# Side-chain substitutions in a minibinder against Arabidopsis FAD synthetase 1

How can one small protein cover a hydrophobic patch while also satisfying the charged side chains and exposed backbone around it? That is the problem posed by this site on chloroplastic FAD synthetase 1 (RIBF1) from Arabidopsis thaliana, where aromatic and aliphatic residues lie among loops rich in arginine and lysine.

Target sequence: AEGLSPVAGGIVALGKFDALHIGHRELAIQAARIGTPYLLSFVGLAEVLGWKPRAPIVAKCDRKRVLSSWASYCGNIAPVEFEIEFASVRHLNPQQFVEKLSRELRVCGVVAGENYRFGYRASGDASELVRLCKDFGISAYIINSVMDKNQVSVNTEEEDSKSKERGQVSSTRVRHALAAGDVRYVTELLGRPHRVISRTRTQDLTSKRGRISLQTSSLLNLPPGNGVYKACSLIVGDKHPISCKVIVDTSNLYIETEEERFHNSDESQEFQLLGIEFG

Starting binder, 82 residues: GTPDLRDLVEEYKELAEELRKLAKETGDELLKRAAELISEAIDLLTQAYEITGVGWRILDLVIQAMELLDEAMRLIEKAVKT

Modelled complex:
Amino acid sequence: AEGLSPVAGGIVALGKFDALHIGHRELAIQAARIGTPYLLSFVGLAEVLGWKPRAPIVAKCDRKRVLSSWASYCGNIAPVEFEIEFASVRHLNPQQFVEKLSRELRVCGVVAGENYRFGYRASGDASELVRLCKDFGISAYIINSVMDKNQVSVNTEEEDSKSKERGQVSSTRVRHALAAGDVRYVTELLGRPHRVISRTRTQDLTSKRGRISLQTSSLLNLPPGNGVYKACSLIVGDKHPISCKVIVDTSNLYIETEEERFHNSDESQEFQLLGIEFG
Amino acid sequence: GTPDLRDLVEEYKELAEELRKLAKETGDELLKRAAELISEAIDLLTQAYEITGVGWRILDLVIQAMELLDEAMRLIEKAVKT
Repeated sequence: AEGLSPVAGGIVALGKFDALHIGHRELAIQAARIGTPYLLSFVGLAEVLGWKPRAPIVAKCDRKRVLSSWASYCGNIAPVEFEIEFASVRHLNPQQFVEKLSRELRVCGVVAGENYRFGYRASGDASELVRLCKDFGISAYIINSVMDKNQVSVNTEEEDSKSKERGQVSSTRVRHALAAGDVRYVTELLGRPHRVISRTRTQDLTSKRGRISLQTSSLLNLPPGNGVYKACSLIVGDKHPISCKVIVDTSNLYIETEEERFHNSDESQEFQLLGIEFG
Repeated sequence: GTPDLRDLVEEYKELAEELRKLAKETGDELLKRAAELISEAIDLLTQAYEITGVGWRILDLVIQAMELLDEAMRLIEKAVKT
């Protein structure tokens, strides 16, 4: 019907879904318990701020795979992303934003984390979201933060200096863990192994003495920090993952495996997508 | 090329260092305060670049930084006039 939004009647999870980590997954799970789950994402922030975009945590082309993997948690319905240009909402006060959700997007409900902020100058908080949603006839559900149970021994009586912050799962924490090369911890935060996608020249897929060399400039998302990663998997097309060792340095990523050559049915293509899972 | 906030951060770091040196040499309190404001703005812009929160939080940090830079420029202008 003319004018209907793609999220009309749905339950939208509010947040920044750059990492699709287990905290984001929890928002989607809770939305799915209430109705049709959507993730409401804002795009175009770098353009508003006048700076170069950061490398994404999850490659754009890989986001659907990750969301599809959440279907089993979401009543066999994978949540769908809906994108809004940040420029179109950046000046809205909290009431105006909730009005947009109700009258333009026609959502039935929202789920948000307890630390969610919205509206111009970040002036709205979770309690204001609940109040405004009630005023506009939208259900609102505030979801407790997901904690990383292994990050900090919060109730220990140990005298050792450890972080006093409860280990809230966050995209910032994912980025820091990646930079530190702590791929096991990244896996815990994401609920899945971190997958890096490379747009690779077909000619570069030929192993030389068991090694494939890729430039880091070919990567579509954030790799872990410089280091050697022994328990990795290489994914080429629909083939069974191939066990490998990956060496990351500033300019290059080296993949060591016993496979001499990697082919798929599209060898006529100049470029192919290559997946590298860490851990 | 096209200006962006990252390029401006490098320019402001240089300016703050120059202002600190001049303030130390002259004892000028306005230049000292301007350098402090520029350094605080740089910290906010660095946070905005590193944070992965919702866009409104990031924009608010940038707005706060711009307000500090505007104040610092006013102080520098006043110092030059005296």

Every structure and every effect on binding described here comes from computation, not experiment.

In the starting model, binder Trp56 nestles among target Phe42, Phe86, Val89, Phe97 and Phe118, and hydrogen-bonds to the backbone of target Val89 and Arg90. Further along the binder's third helix, Ile58, Leu59 and Val62 cover hydrophobic surface, while Asp60 and Glu67 pair with target Arg121. Each design is compared with its parent, the best sequence so far.

## E67D

This substitution is predicted to leave binding essentially unchanged. Binder Glu67 forms a salt bridge with target Arg121, whereas aspartate, one methylene shorter, finds no lasting partner. The bridge may be dispensable because binder Asp60 engages the same arginine. The starting sequence remains the parent.

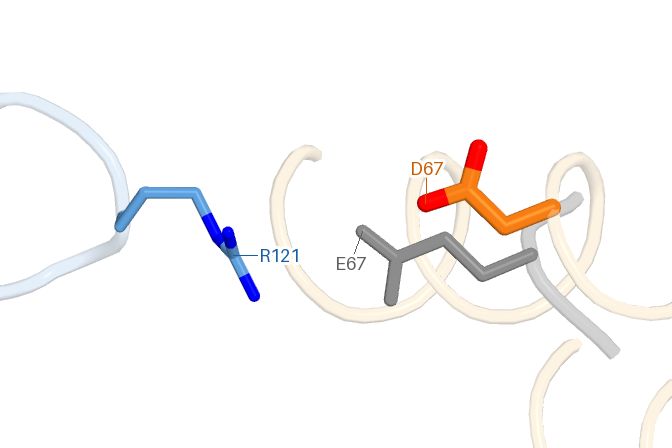
E67D beside target Arg121, with the old side chain in gray, the new one in orange and target residues in blue. Throughout, dashed lines are the polar contacts of just the one model drawn; some don't hold up in repeat predictions, and the text doesn't count them.

## V54N and L59F

The design is predicted to bind slightly worse and is set aside. In the parent, loop residue Val54 rests against target Gly15 and Tyr116, and binder Leu59 against target Phe86 and Arg90. The new complex cannot be modelled reliably, and neither the added polarity nor the added bulk can be singled out.

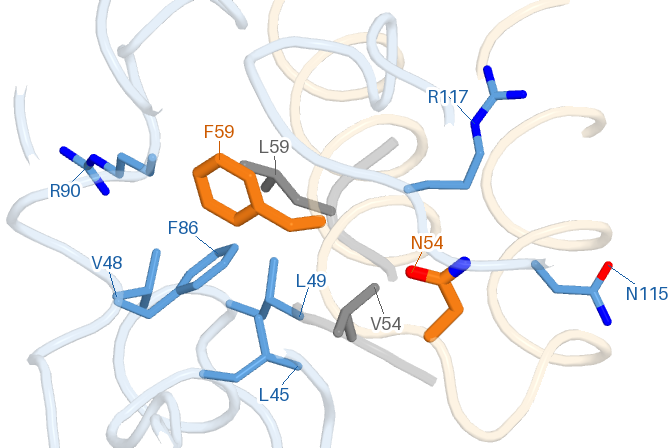
V54N and L59F with target Leu45, Val48, Leu49, Phe86, Arg90, Asn115 and Arg117.

## L5V and V54Q

Together, these substitutions are predicted to boost binding. On the binder's first helix, Val5 keeps the contact that leucine makes with target Trp51. Binder Gln54 still touches target Tyr116, trades target Gly15 for Arg117, and hydrogen-bonds to that arginine's backbone. An amide can satisfy exposed backbone as valine cannot, a plausible source of the gain, although neither substitution is tested alone. Both enter the new parent.

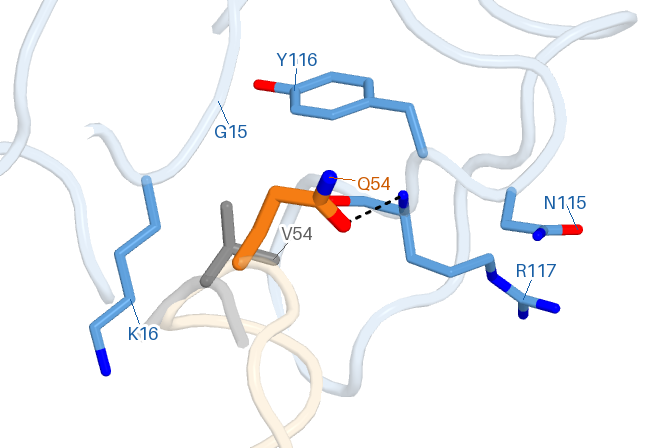
V54Q among target Gly15, Lys16, Asn115, Tyr116 and Arg117.

## T52V

Predicted binding stays about level. Thr52, in the loop before the binder's third helix, lies against target Ser171. Valine, with a methyl in place of the hydroxyl, keeps that contact and adds target Asp18 and Arg175, while binder Thr2 and Gln54 lose some packing. The gains and losses may cancel, and the parent keeps threonine.

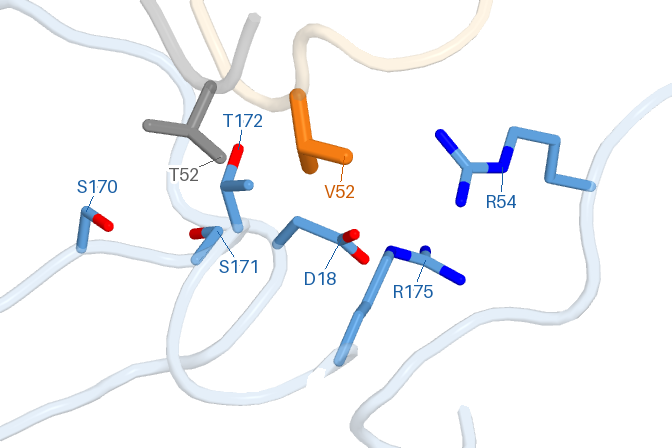
T52V with target Asp18, Arg54, Ser171 and Arg175.

## L59W

Tryptophan here is predicted to diminish binding greatly. The parent's Leu59 fits against target Phe86 and Arg90, which also contact binder Trp56. A second indole may be too large for that space, but the new arrangement is too uncertain to confirm crowding. Leucine stays.

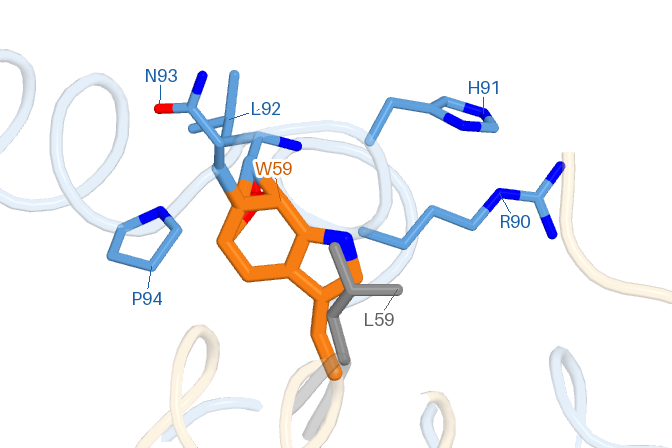
L59W near target Arg90, His91 and Leu92, with the parent overlaid on the new pose.

## T52E

This design is predicted to bind far worse and is dropped. Binder Thr52 touches target Ser171, but the glutamate variant yields no dependable model for comparison. One possibility is that glutamate's reach puts its negative charge somewhere unfavorable, perhaps too near target Asp18.

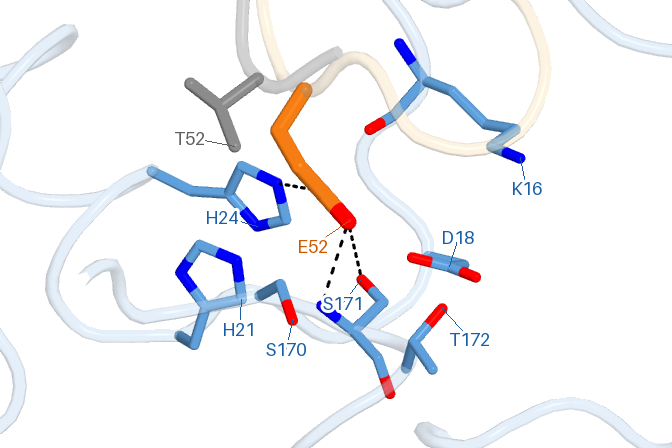
T52E near target Lys16, Asp18, His21 and Ser171, with the parent overlaid on the new pose.

## T52D

Aspartate at the same position is predicted to boost binding. Where threonine only leans on target Ser171, binder Asp52 hydrogen-bonds to both its side chain and its backbone, and also touches target Ser170. The shorter acid seems to position its carboxylate well enough to outweigh repulsion from nearby target Asp18. This design becomes the parent.

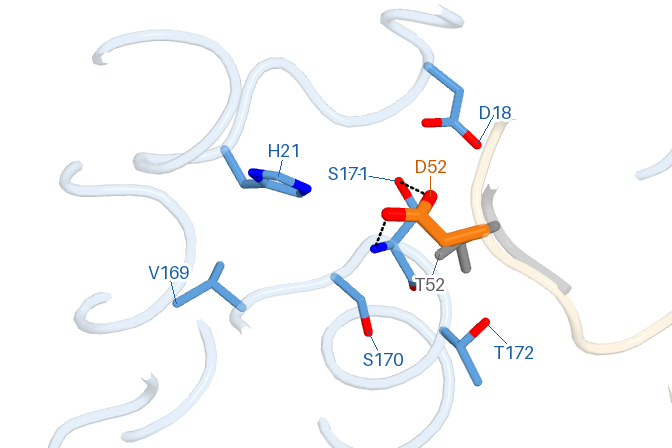
T52D with target Asp18, Ser170, Ser171 and Thr172.

## D4R and R57M

The pair is predicted to diminish binding sharply, so neither is kept. In the parent, Asp4 in the N-terminal loop only grazes target Lys52, and Arg57 on the binder's third helix brushes target Ala122. An arginine near that lysine could be repelled, but with no trustworthy new model, these faint contacts do not explain so large a loss.

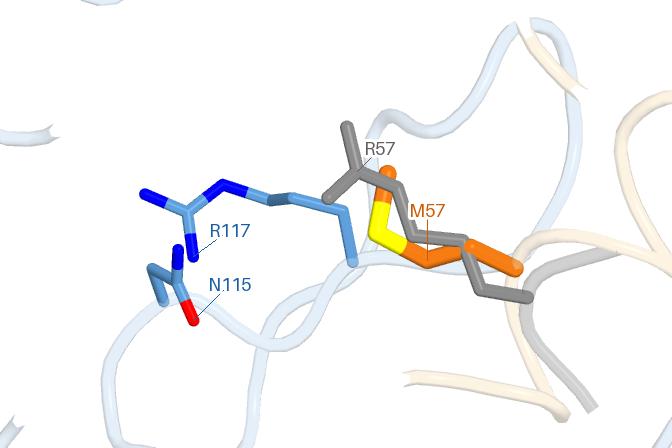
R57M near target Asn115 and Arg117, with the parent overlaid on the new pose.

## V62L

With leucine, the design is predicted to bind worse. Binder Val62 touches both Leu49 and Trp51 of the target. Leucine retains only the former, and binder Ile58 loses target Leu45. Contacts appear elsewhere, including a salt bridge from binder Asp43 to target Lys162, suggesting that the larger side chain shifts the binder out of a snug fit. Valine is retained.

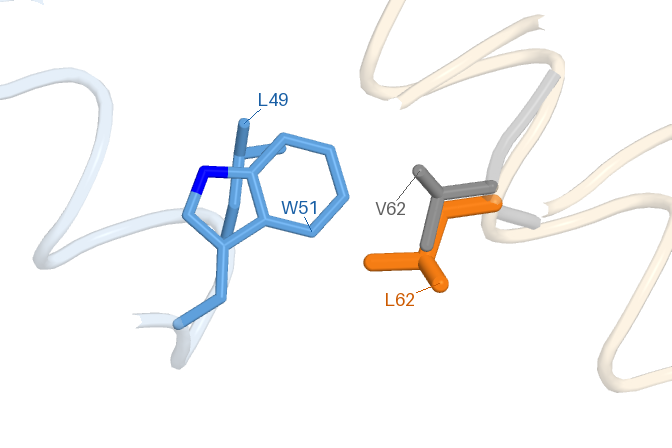
V62L beside target Leu49 and Trp51.

## D52Q

No appreciable change in binding is predicted. Binder Gln52 exchanges aspartate's hydrogen bonds with target Ser171 for others with target Arg54 and Arg175, apparently an even trade. Glutamine is about as long as glutamate, and aspartate carries the same charge, so glutamate's penalty probably comes from length and charge combined. The parent keeps Asp52.

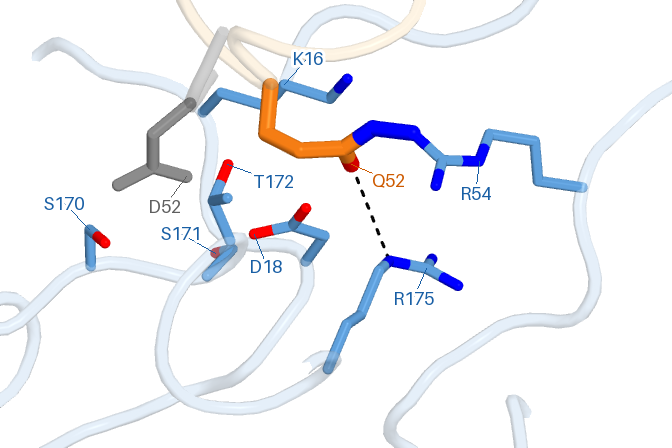
D52Q with target Arg54, Ser171, Thr172 and Arg175.

## R57E and I63M

This combination is predicted to bind slightly better. On the binder's third helix, Ile63 touches target Arg121, while the longer, flexible methionine also reaches target Tyr120. Binder Glu57 remains peripheral, skimming target Ala122 as arginine does, and now Arg117 too, whose positive charge may suit an acid. Either substitution could supply the small gain, and both pass into the parent.

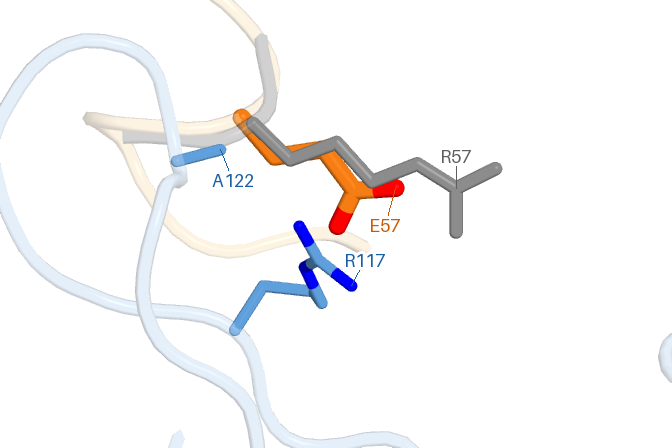
R57E beside target Arg117 and Ala122.

## P3W and E50T

The design is predicted to bind about as well as its parent, which stays in place. Near the binder's N-terminus, Trp3 keeps proline's backbone hydrogen bond to target Lys52 and adds one to target Gly50. On its second helix, Thr50 keeps a backbone bond to target Thr172 but lacks glutamate's bond to target His176. Binder Leu59 and Met63 also lose some packing, so opposing effects may balance.

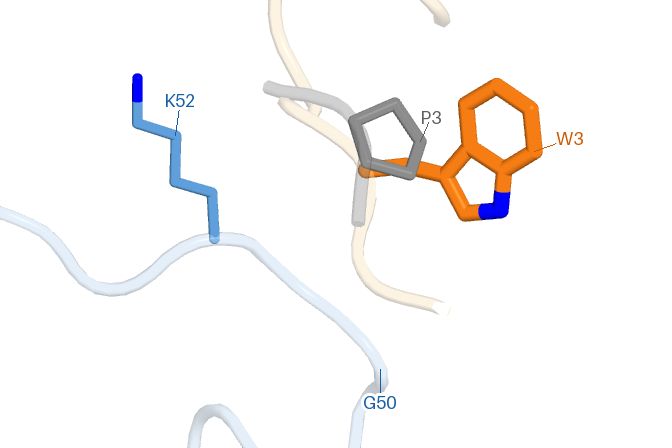
P3W beside target Gly50 and Lys52.

## D52S and M63E

These substitutions have little net effect on predicted binding. Binder Ser52 hydrogen-bonds to target Asp18, Arg54 and Arg175 instead of Ser171. Binder Glu63 replaces methionine's packing against target Tyr120 and Arg121 with salt bridges to target Arg90 and Arg121. Charged groups must shed water to pair, which may be why the new bridges bring no overall advantage. Neither substitution is carried forward.

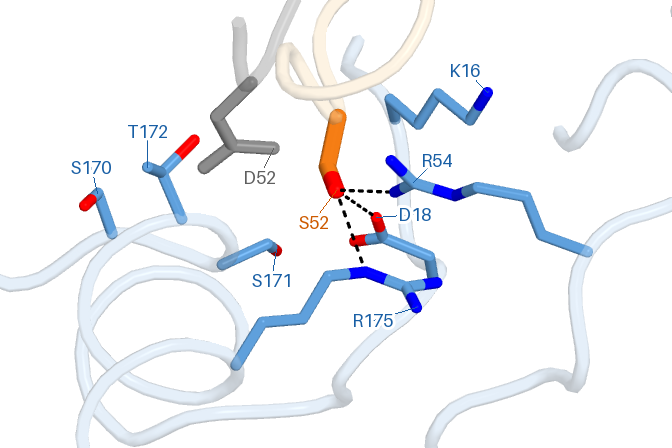
D52S with target Asp18, Arg54, Ser171 and Arg175.

## E50S and G53I

Making both changes is predicted to diminish binding. Binder Ser50 loses glutamate's hydrogen bonds to target Thr172 and His176, while binder Ile53, like glycine, hardly meets target Lys16. Binder Ile51 gains contacts, but binder Pro3, Tyr49 and Asp52 lose backbone hydrogen bonds. The cause could be the shortened side chain, the loss of glycine's flexibility in the loop, or both. The parent stands.

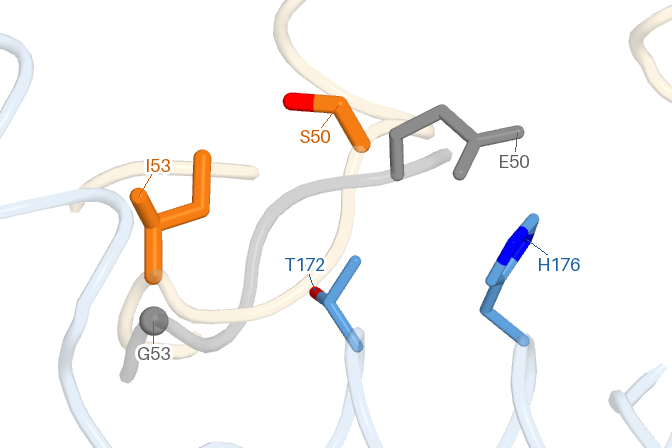
E50S and G53I with target Thr172 and His176.

## The design with L5V, T52D, V54Q, R57E and I63M

The best design carries these five substitutions and is predicted to bind far better than the start, with moderate confidence in its modelled interface.

Final sequence: GTPDVRDLVEEYKELAEELRKLAKETGDELLKRAAELISEAIDLLTQAYEIDGQGWEILDLVMQAMELLDEAMRLIEKAVKT

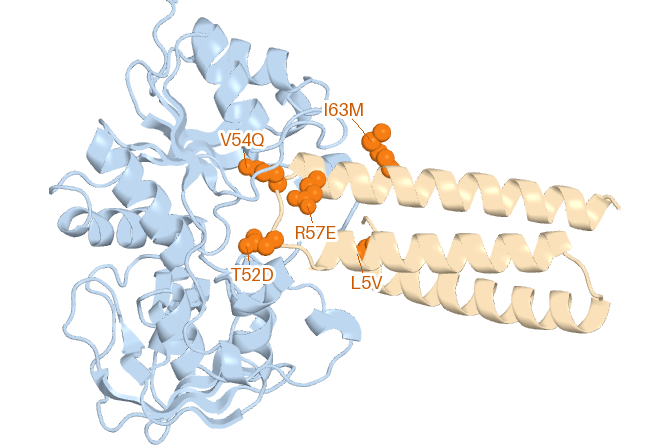
The final complex, with the target in pale blue, the binder in pale orange and side chains that differ from the start as orange spheres.

## What this target wants from a binder

The predictions favor a closely fitted hydrophobic center on the binder's third helix. Trp56, never varied here, occupies the aromatic pocket, supported by binder Ile58, Leu59 and Val62. Modest aliphatic side chains appear to suit positions 59 and 62.

Around that center, the models favor hydrogen-bonding side chains in the binder's loop: aspartate or glutamine at 52, possibly serine, and glutamine at 54, tested only alongside Val5. In the final model, binder Gln54 bonds to the backbone of target Gly15, so its exact partner is uncertain. Binder Asp60, Met63 and Glu67 surround target Arg121, though the salt bridge from 67 seems optional.

The predictions argue against tryptophan at binder position 59, leucine at 62 and glutamate at 52. They also disfavor the pairs D4R with R57M, E50S with G53I and, mildly, V54N with L59F. Added contacts alone do not ensure better predicted binding, so weigh each against what it displaces.